# Nanobody mutations at a helix and strand surface of Rcp1

A phenylalanine on a β-strand marks the site studied here on the Sporocytophaga response regulator Rcp1. Nearby runs a helix bearing aromatic side chains and an aspartate. The binder is a 117-residue nanobody, numbered sequentially like the target.

Target: MDSLIDSMVKFKNVLLVDDDYVSNFIADHLLTKLDLCENLTFCRNGDEALKYLKSAGDDFPEVIFLDINMPVMDGFEFIETFQRLNLDKKKTRIIIYTSSFSPKDLEVLKNIGFNDFIIKPLTEEKLMNVLKLFSTN

Starting nanobody: EVQLVESGGGLVQTGGSLRLSCTASGSISSFFLMGWYRQVPGTQYELVAGIDNGGNTYYEDSVKGRFTISRDNAKNTLYLQMNSLKPEDTGMYYCAGQSYVVTKRSWGQGTQVTVSS

Modelled complex:
């Protein structure tokens, strides 16, 4: 088996921002099965996520999985607000996790510096590919 | 803090059935996600079946068609009907509830399911 899993850092807090129940179940399943985080917190939209983050303190997440395909562009508004408010106290990684990208959405994400994304459904392979960027001691 | 207590585990032969129950000390209506997790010896927990507060369900591929999850908010109880059991279904089964915005989920103590060949 891939030895990279054995060397990866287990995250203390991970946040999933998504209102899709299938995606939430799959993420819960994989992150729990692979023992990749101690705590997984769920928010159903960007507004709820921002409120959580402002009050998280020591529970501030190391990784955020963010669905961009939420109504009224909440994912893009979340990103802008997250950066503007300087909430990233732990250099949190935002992974875009969505069912599809329009060519326009993809262009916007790349132009603002986001190149870490997963197209749903989440799989072990996709998760491992993204998390290679966080492995270190 | 809501306490969760599982029951209904036991020893059963291949092809048999068991019904697991998970009774809460308080309301489960605040859990947007409840589920049954199992720990197979030598592995981490895995979600076997889940149900949200709207009644939408999720099943892991290996149990789909054999297991049925349900919740009764009036009785504060979550159920797992397990039919056509196989030896690979052997493990400790845990009930858990998750609320939005809450960092830690509520877990039960587990109930053992053993399926003999």
């Amino acid at each position: 088996m891939d030895s990279l899993i054995d060397s990866m850092v287990k995250f203390k807090n991970v946040l999933l921002v998504d209102d899709d129940y299938v995606s939430n179940f799959i993420a819960d399943h994989l992150l729990t099965k692979l023992d990749l985080c101690e705590n997984l917190t769920f928010c159903r939209n960007g507004d709820e996520a921002l409120k959580y983050l402002k009050s998280a303190g020591d529970d501030f997440p190391e990784v955020i999985f963010l669905d961009i395909n939420m109504p009224v562009m909440d994912g893009f508004e979340f990103i802008e607000t997250f950066q503007r408010l300087n909430l990233d106290k732990k250099k949190t990684r935002i992974i875009i996790y969505t069912s599809s990208f329009s060519p326009k959405d993809l262009e916007v994400l790349k132009n603002i510096g986001f190149n870490d994304f997963i197209i749903k459904p989440l799989t072990e392979e996709k998760l491992m590919n993204v998390l290679k960027l966080f492995s270190t001691n | 803090e809501v306490q969760l207590v599982e029951s209904g585990g036991g020893l059963v032969q291949t092809g048999g059935s068991l019904r697991l129950s998970c009774t809460a000390s308080g309301s489960i209506s605040s859990f947007f996600l409840m589920g049954w997790y199992r720990q197979v010896p030598g592995t981490q927990y895995e979600l076997v079946a889940g149900i949200d507060n709207g009644g939408n369900t999720y099943y892991e591929d290996s149990v789909k068609g054999r297991f049925t999850i349900s919740r009764d908010n009036a009785k504060n109880t979550l159920y797992l009907q397990m039919n056509s059991l196989k030896p690979e279904d052997t493990g400790m089964y845990y009930c858990a509830g998750q609320s939005y915005v809450v960092t830690k989920r509520s877990w039960g103590q587990g109930t053992q399911v053993t399926v003999s060949s």

All structures and effects are computed predictions, not measurements. Initially, the nanobody's CDR3 pairs its backbone with target Phe42, while CDR2 and the framework cover the helix carrying Tyr21, Phe25, Asp28 and His29. Each variant is compared with the reference, the best design so far. Mutations are always in the nanobody.

## 1. Gly50→Tyr

Gly50→Tyr is predicted to impair binding. This CDR2 glycine only grazes target Phe25, and the variant yields no reliable model of the complex. There may be too little room for a ring against the helix.

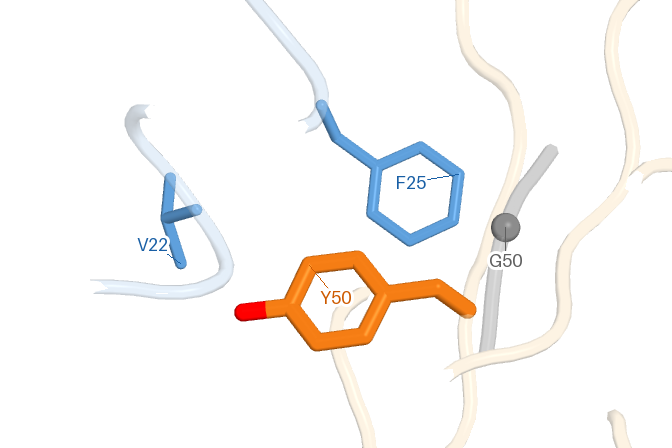
Gly50→Tyr near Val22 and Phe25, with the old side chain gray, the new one orange and target residues blue. These views use one predicted model apiece and draw its polar contacts as dashes; the text goes by what most predictions agree on, which may be fewer bonds.

## 2. Phe32→Tyr

Phe32→Tyr, in CDR1, is predicted to be damaging. The original ring rests against target Phe42, whereas the variant cannot be placed with confidence. The added hydroxyl may be awkward to accommodate at this nonpolar contact.

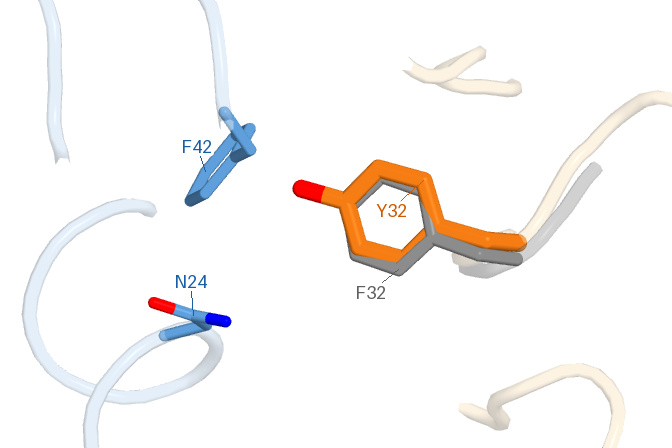
Phe32→Tyr beside target Asn24 and Phe42.

## 3. Lys104→Pro

The CDR3 mutation Lys104→Pro is predicted to impair binding. Lysine makes only marginal contact with target Asn39, so its loss hardly explains why the binding mode becomes uncertain. Proline's restriction of the backbone is a likelier cause.

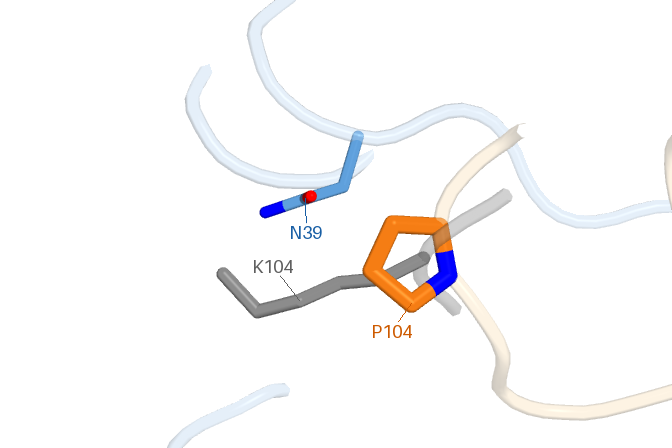
Lys104→Pro beside target Asn39.

## 4. Arg105→Phe

With Arg105→Phe, the predicted effect is damaging. This CDR3 arginine forms a salt bridge with target Asp28, and no dependable pose emerges without it. Phenylalanine offers the carboxylate neither charge nor a hydrogen bond, which plausibly accounts for the result.

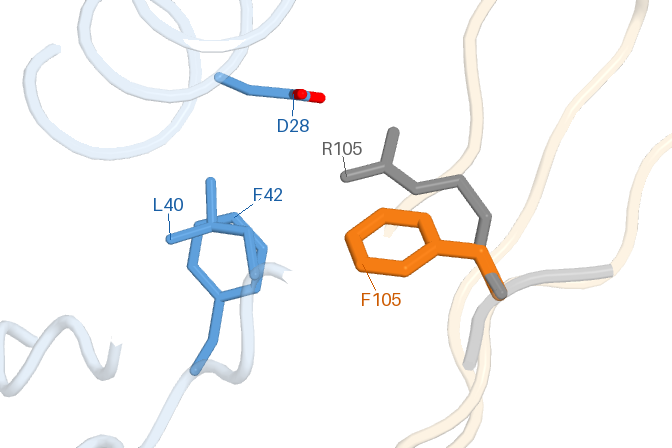
Arg105→Phe overlaid on the reference pose, with target Asp28, Leu40 and Phe42.

## 5. Gly50→Asp

Gly50→Asp is predicted to impair binding. The glycine's light touch on target Phe25 gives way to an unresolved interface. Since both a ring and a small acid fare poorly here, limited space may be the shared problem.

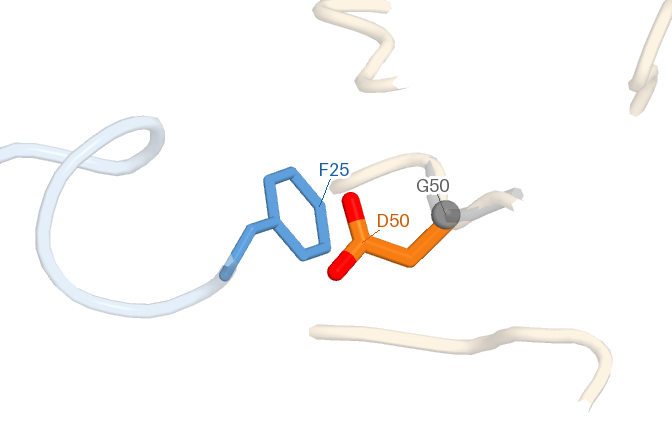
Gly50→Asp overlaid on the reference pose, with target Phe25.

## 6. Tyr58→Lys

Tyr58→Lys, in CDR2, is predicted to be damaging. Tyrosine lies against target Phe25 and Ile26, while the lysine variant has no trustworthy placement. A long, charged side chain probably suits this hydrophobic patch poorly.

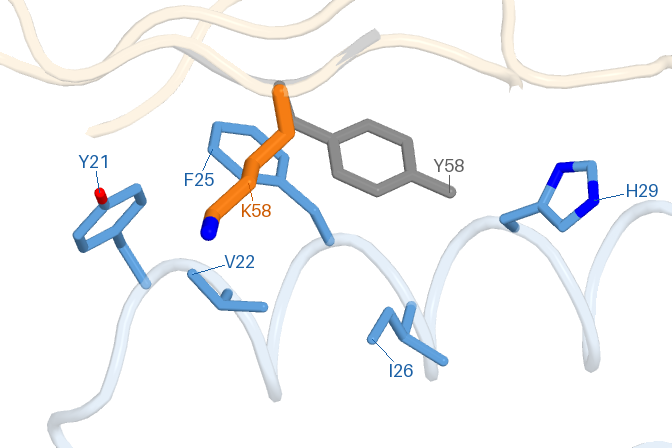
Tyr58→Lys overlaid on the reference pose, with target Tyr21, Phe25, Ile26 and His29.

## 7. Lys104→Gly

Lys104→Gly is predicted to improve binding greatly. Glycine itself only brushes target Asn39, Leu40 and Thr41, but its CDR3 neighbours gain contacts. Gln98 hydrogen-bonds to the backbone of target Leu40, and Thr103 packs against and hydrogen-bonds to target Asp59. Nanobody Tyr58 loses contact with Ile26.

The contrast with proline suggests that flexibility lets the loop settle against the strand. This variant becomes the reference.

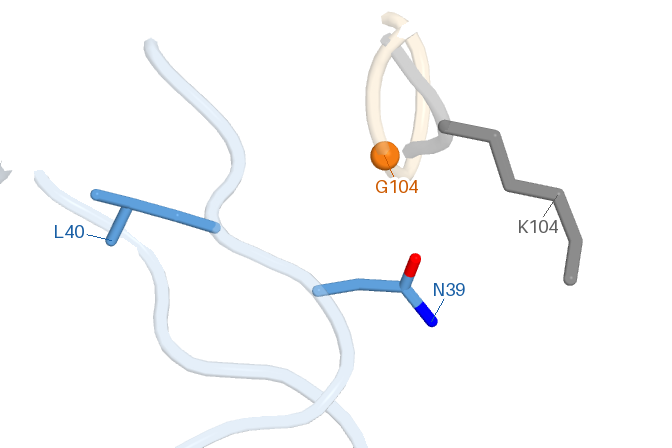
Lys104→Gly beside target Asn39 and Leu40.

## 8. Tyr58→Ser + Val101→Ala

Together, Tyr58→Ser + Val101→Ala are predicted to be advantageous. Position 58 trades contact with target His29 for Tyr21 and keeps Phe25. Nanobody Leu33 shifts from Phe25 to Tyr21, which also gains hydrogen bonds to the backbones of Gly50 and Ile51. In CDR3, alanine preserves valine's backbone pairing with target Phe42 and its packing on Glu48 and Tyr52.

The small serine may let Tyr21 approach CDR2, although neither mutation is tested alone. Both are carried forward.

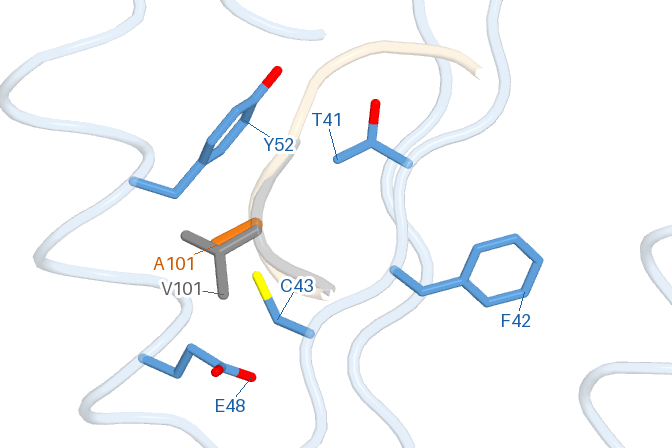
Val101→Ala with target Thr41, Phe42, Cys43, Glu48 and Tyr52.

## 9. Tyr100→Leu

Tyr100→Leu is predicted to be tolerated, with no clear gain. The CDR3 tyrosine touches target Phe42, Cys43, Arg44 and Glu48, and leucine retains only Phe42 and Arg44. Nonpolar packing on those residues appears sufficient. The reference keeps tyrosine.

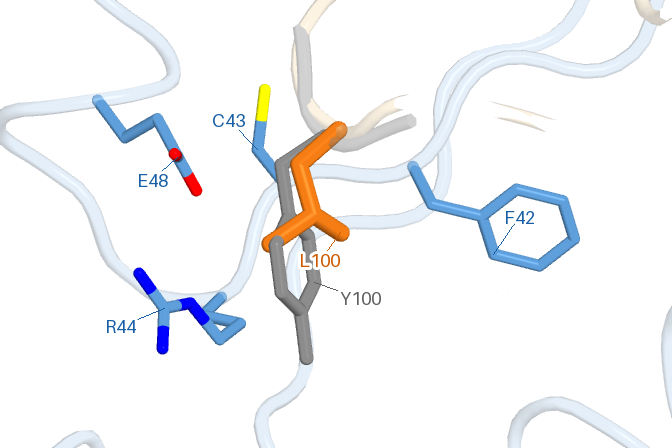
Tyr100→Leu with target Phe42, Cys43, Arg44 and Glu48.

## 10. Phe32→Ile + Asp52→Trp

Phe32→Ile + Asp52→Trp leave predicted binding about unchanged. Isoleucine lacks the ring's steady contact with target Phe42, while tryptophan in CDR2 packs on target Tyr21, as aspartate does. Tyr21 loses its interactions with nanobody Leu33, Gly50 and Ile51. The larger ring might offset these losses, but the contacts leave the balance unexplained. Neither mutation is kept.

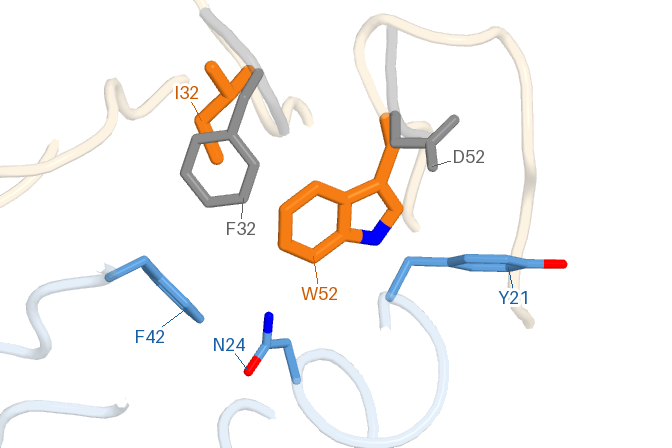
Phe32→Ile + Asp52→Trp with target Tyr21, Asn24 and Phe42.

## 11. Gln98→Arg + Tyr100→Asp

Gln98→Arg + Tyr100→Asp are predicted to impair binding severely. Both original residues pack on target Phe42, and glutamine also bonds to the Leu40 backbone. The variant has no credible pose. Placing charges around an aromatic ring may be costly, but the blame cannot be divided between the mutations.

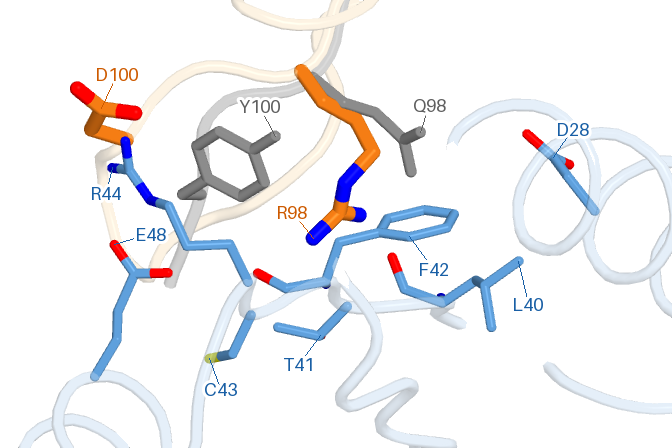
Gln98→Arg + Tyr100→Asp overlaid on the reference pose, with target Leu40, Phe42, Arg44 and Glu48.

## 12. Thr103→Pro

Thr103→Pro is predicted to be highly damaging. Threonine hydrogen-bonds to target Tyr52 and Asp59 and packs on Asn39 and Asp59, whereas proline merely rests on Tyr52. Nanobody Gly104 gains backbone pairing with Leu40 and Arg105 reaches Thr32, but framework packing on Asp28 and His29 diminishes. Losing the hydroxyl and stiffening the loop probably outweigh the gains.

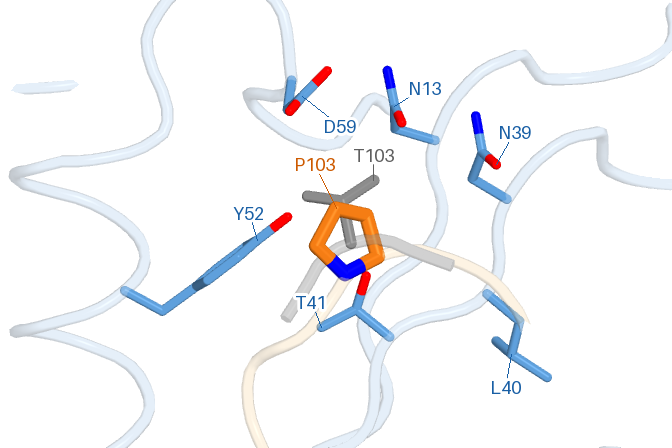
Thr103→Pro with target Asn39, Tyr52 and Asp59.

## 13. Gly50→Glu + Tyr59→Phe

The CDR2 pair Gly50→Glu + Tyr59→Phe is predicted to impair binding. Glutamate packs on target Phe25, but forfeits glycine's backbone bond to Tyr21 and brings negative charge close to Asp28. Position 59 loses a faint contact with Phe25, and nanobody Leu33, Tyr37 and Glu46 lose packing on the helix. Crowding and repulsion would fit the earlier position 50 results, though Phe59 may contribute.

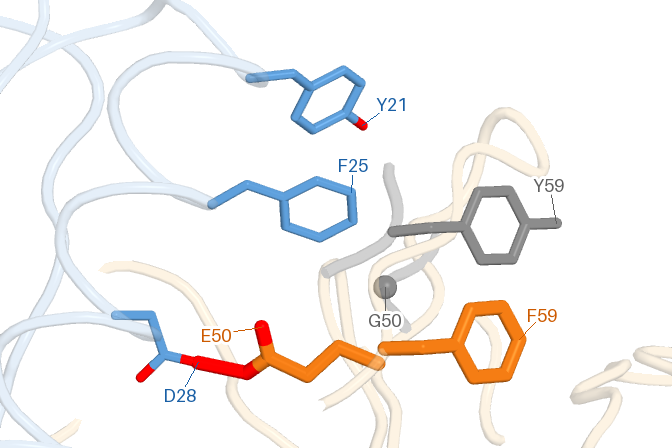
Gly50→Glu + Tyr59→Phe with target Tyr21, Phe25 and Asp28.

## 14. Gln98→Tyr

Gln98→Tyr is predicted to improve binding. Tyrosine gives up glutamine's bond to the target Leu40 backbone, but packs on Asp28, Leu40 and Phe42 and hydrogen-bonds to Asp28. Nanobody Arg105 gains a bond to Thr32, while some contacts with His29 and Tyr21 lapse.

A ring with a polar tip seems well matched to the junction of nonpolar strand residues and an acidic helix residue. This variant becomes the reference.

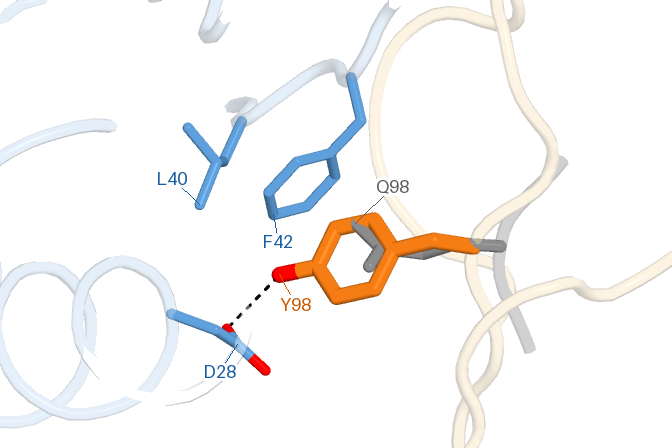
Gln98→Tyr with target Asp28, Leu40 and Phe42.

## 15. Tyr100→Asp + Arg105→Asn

For Tyr100→Asp + Arg105→Asn, the predicted damage is large. The reference tyrosine covers target Phe42, Cys43 and Arg44, while arginine forms the Asp28 salt bridge and bonds to Thr32. The variant's pose is uncertain. Short polar side chains probably replace neither role, although their separate effects are unknown.

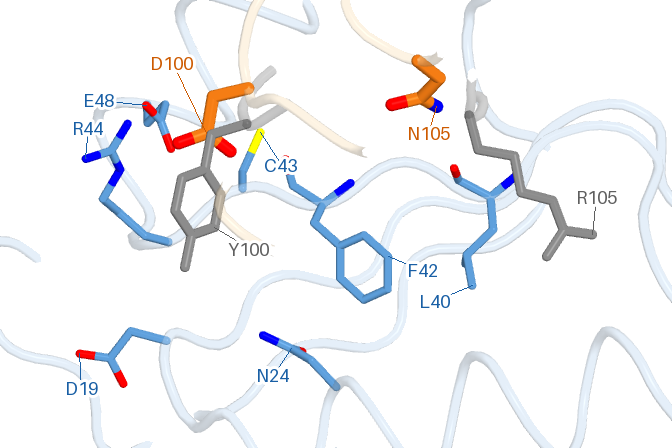
Tyr100→Asp + Arg105→Asn overlaid on the reference pose, with target Leu40, Phe42, Arg44 and Glu48.

## What the predictions favor

The best design is variant 14, carrying Tyr58→Ser + Gln98→Tyr + Val101→Ala + Lys104→Gly. Its interface is confidently modelled, and its predicted binding is far better than that of the starting nanobody.

Final nanobody: EVQLVESGGGLVQTGGSLRLSCTASGSISSFFLMGWYRQVPGTQYELVAGIDNGGNTSYEDSVKGRFTISRDNAKNTLYLQMNSLKPEDTGMYYCAGYSYAVTGRSWGQGTQVTVSS

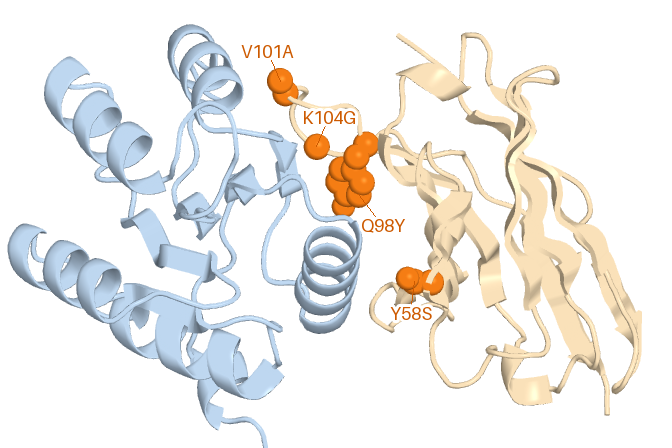
The final complex, with the target pale blue, the nanobody pale orange and mutated side chains as orange spheres.

At target Phe42, the predictions favor backbone pairing from nanobody position 101, where alanine suffices, surrounded by rings at 32, 98 and 100. Leucine also serves at 100. Target Asp28 is best met by the charge of Arg105 and the hydroxyls of Tyr37 and Tyr98. Thr103 supplies hydrogen bonds to target Tyr52 and Asp59, with flexible Gly104 beside it. Against target Tyr21 and Phe25, the favored arrangement is glycine at 50 and serine at 58, the latter tested only alongside Ala101.

The predictions disfavor proline at 103 or 104, bulky or acidic residues at 50, lysine at 58, tyrosine at 32 and loss of Arg105. Aspartate at 100 is also suspect, though it appears only in combination with other mutations.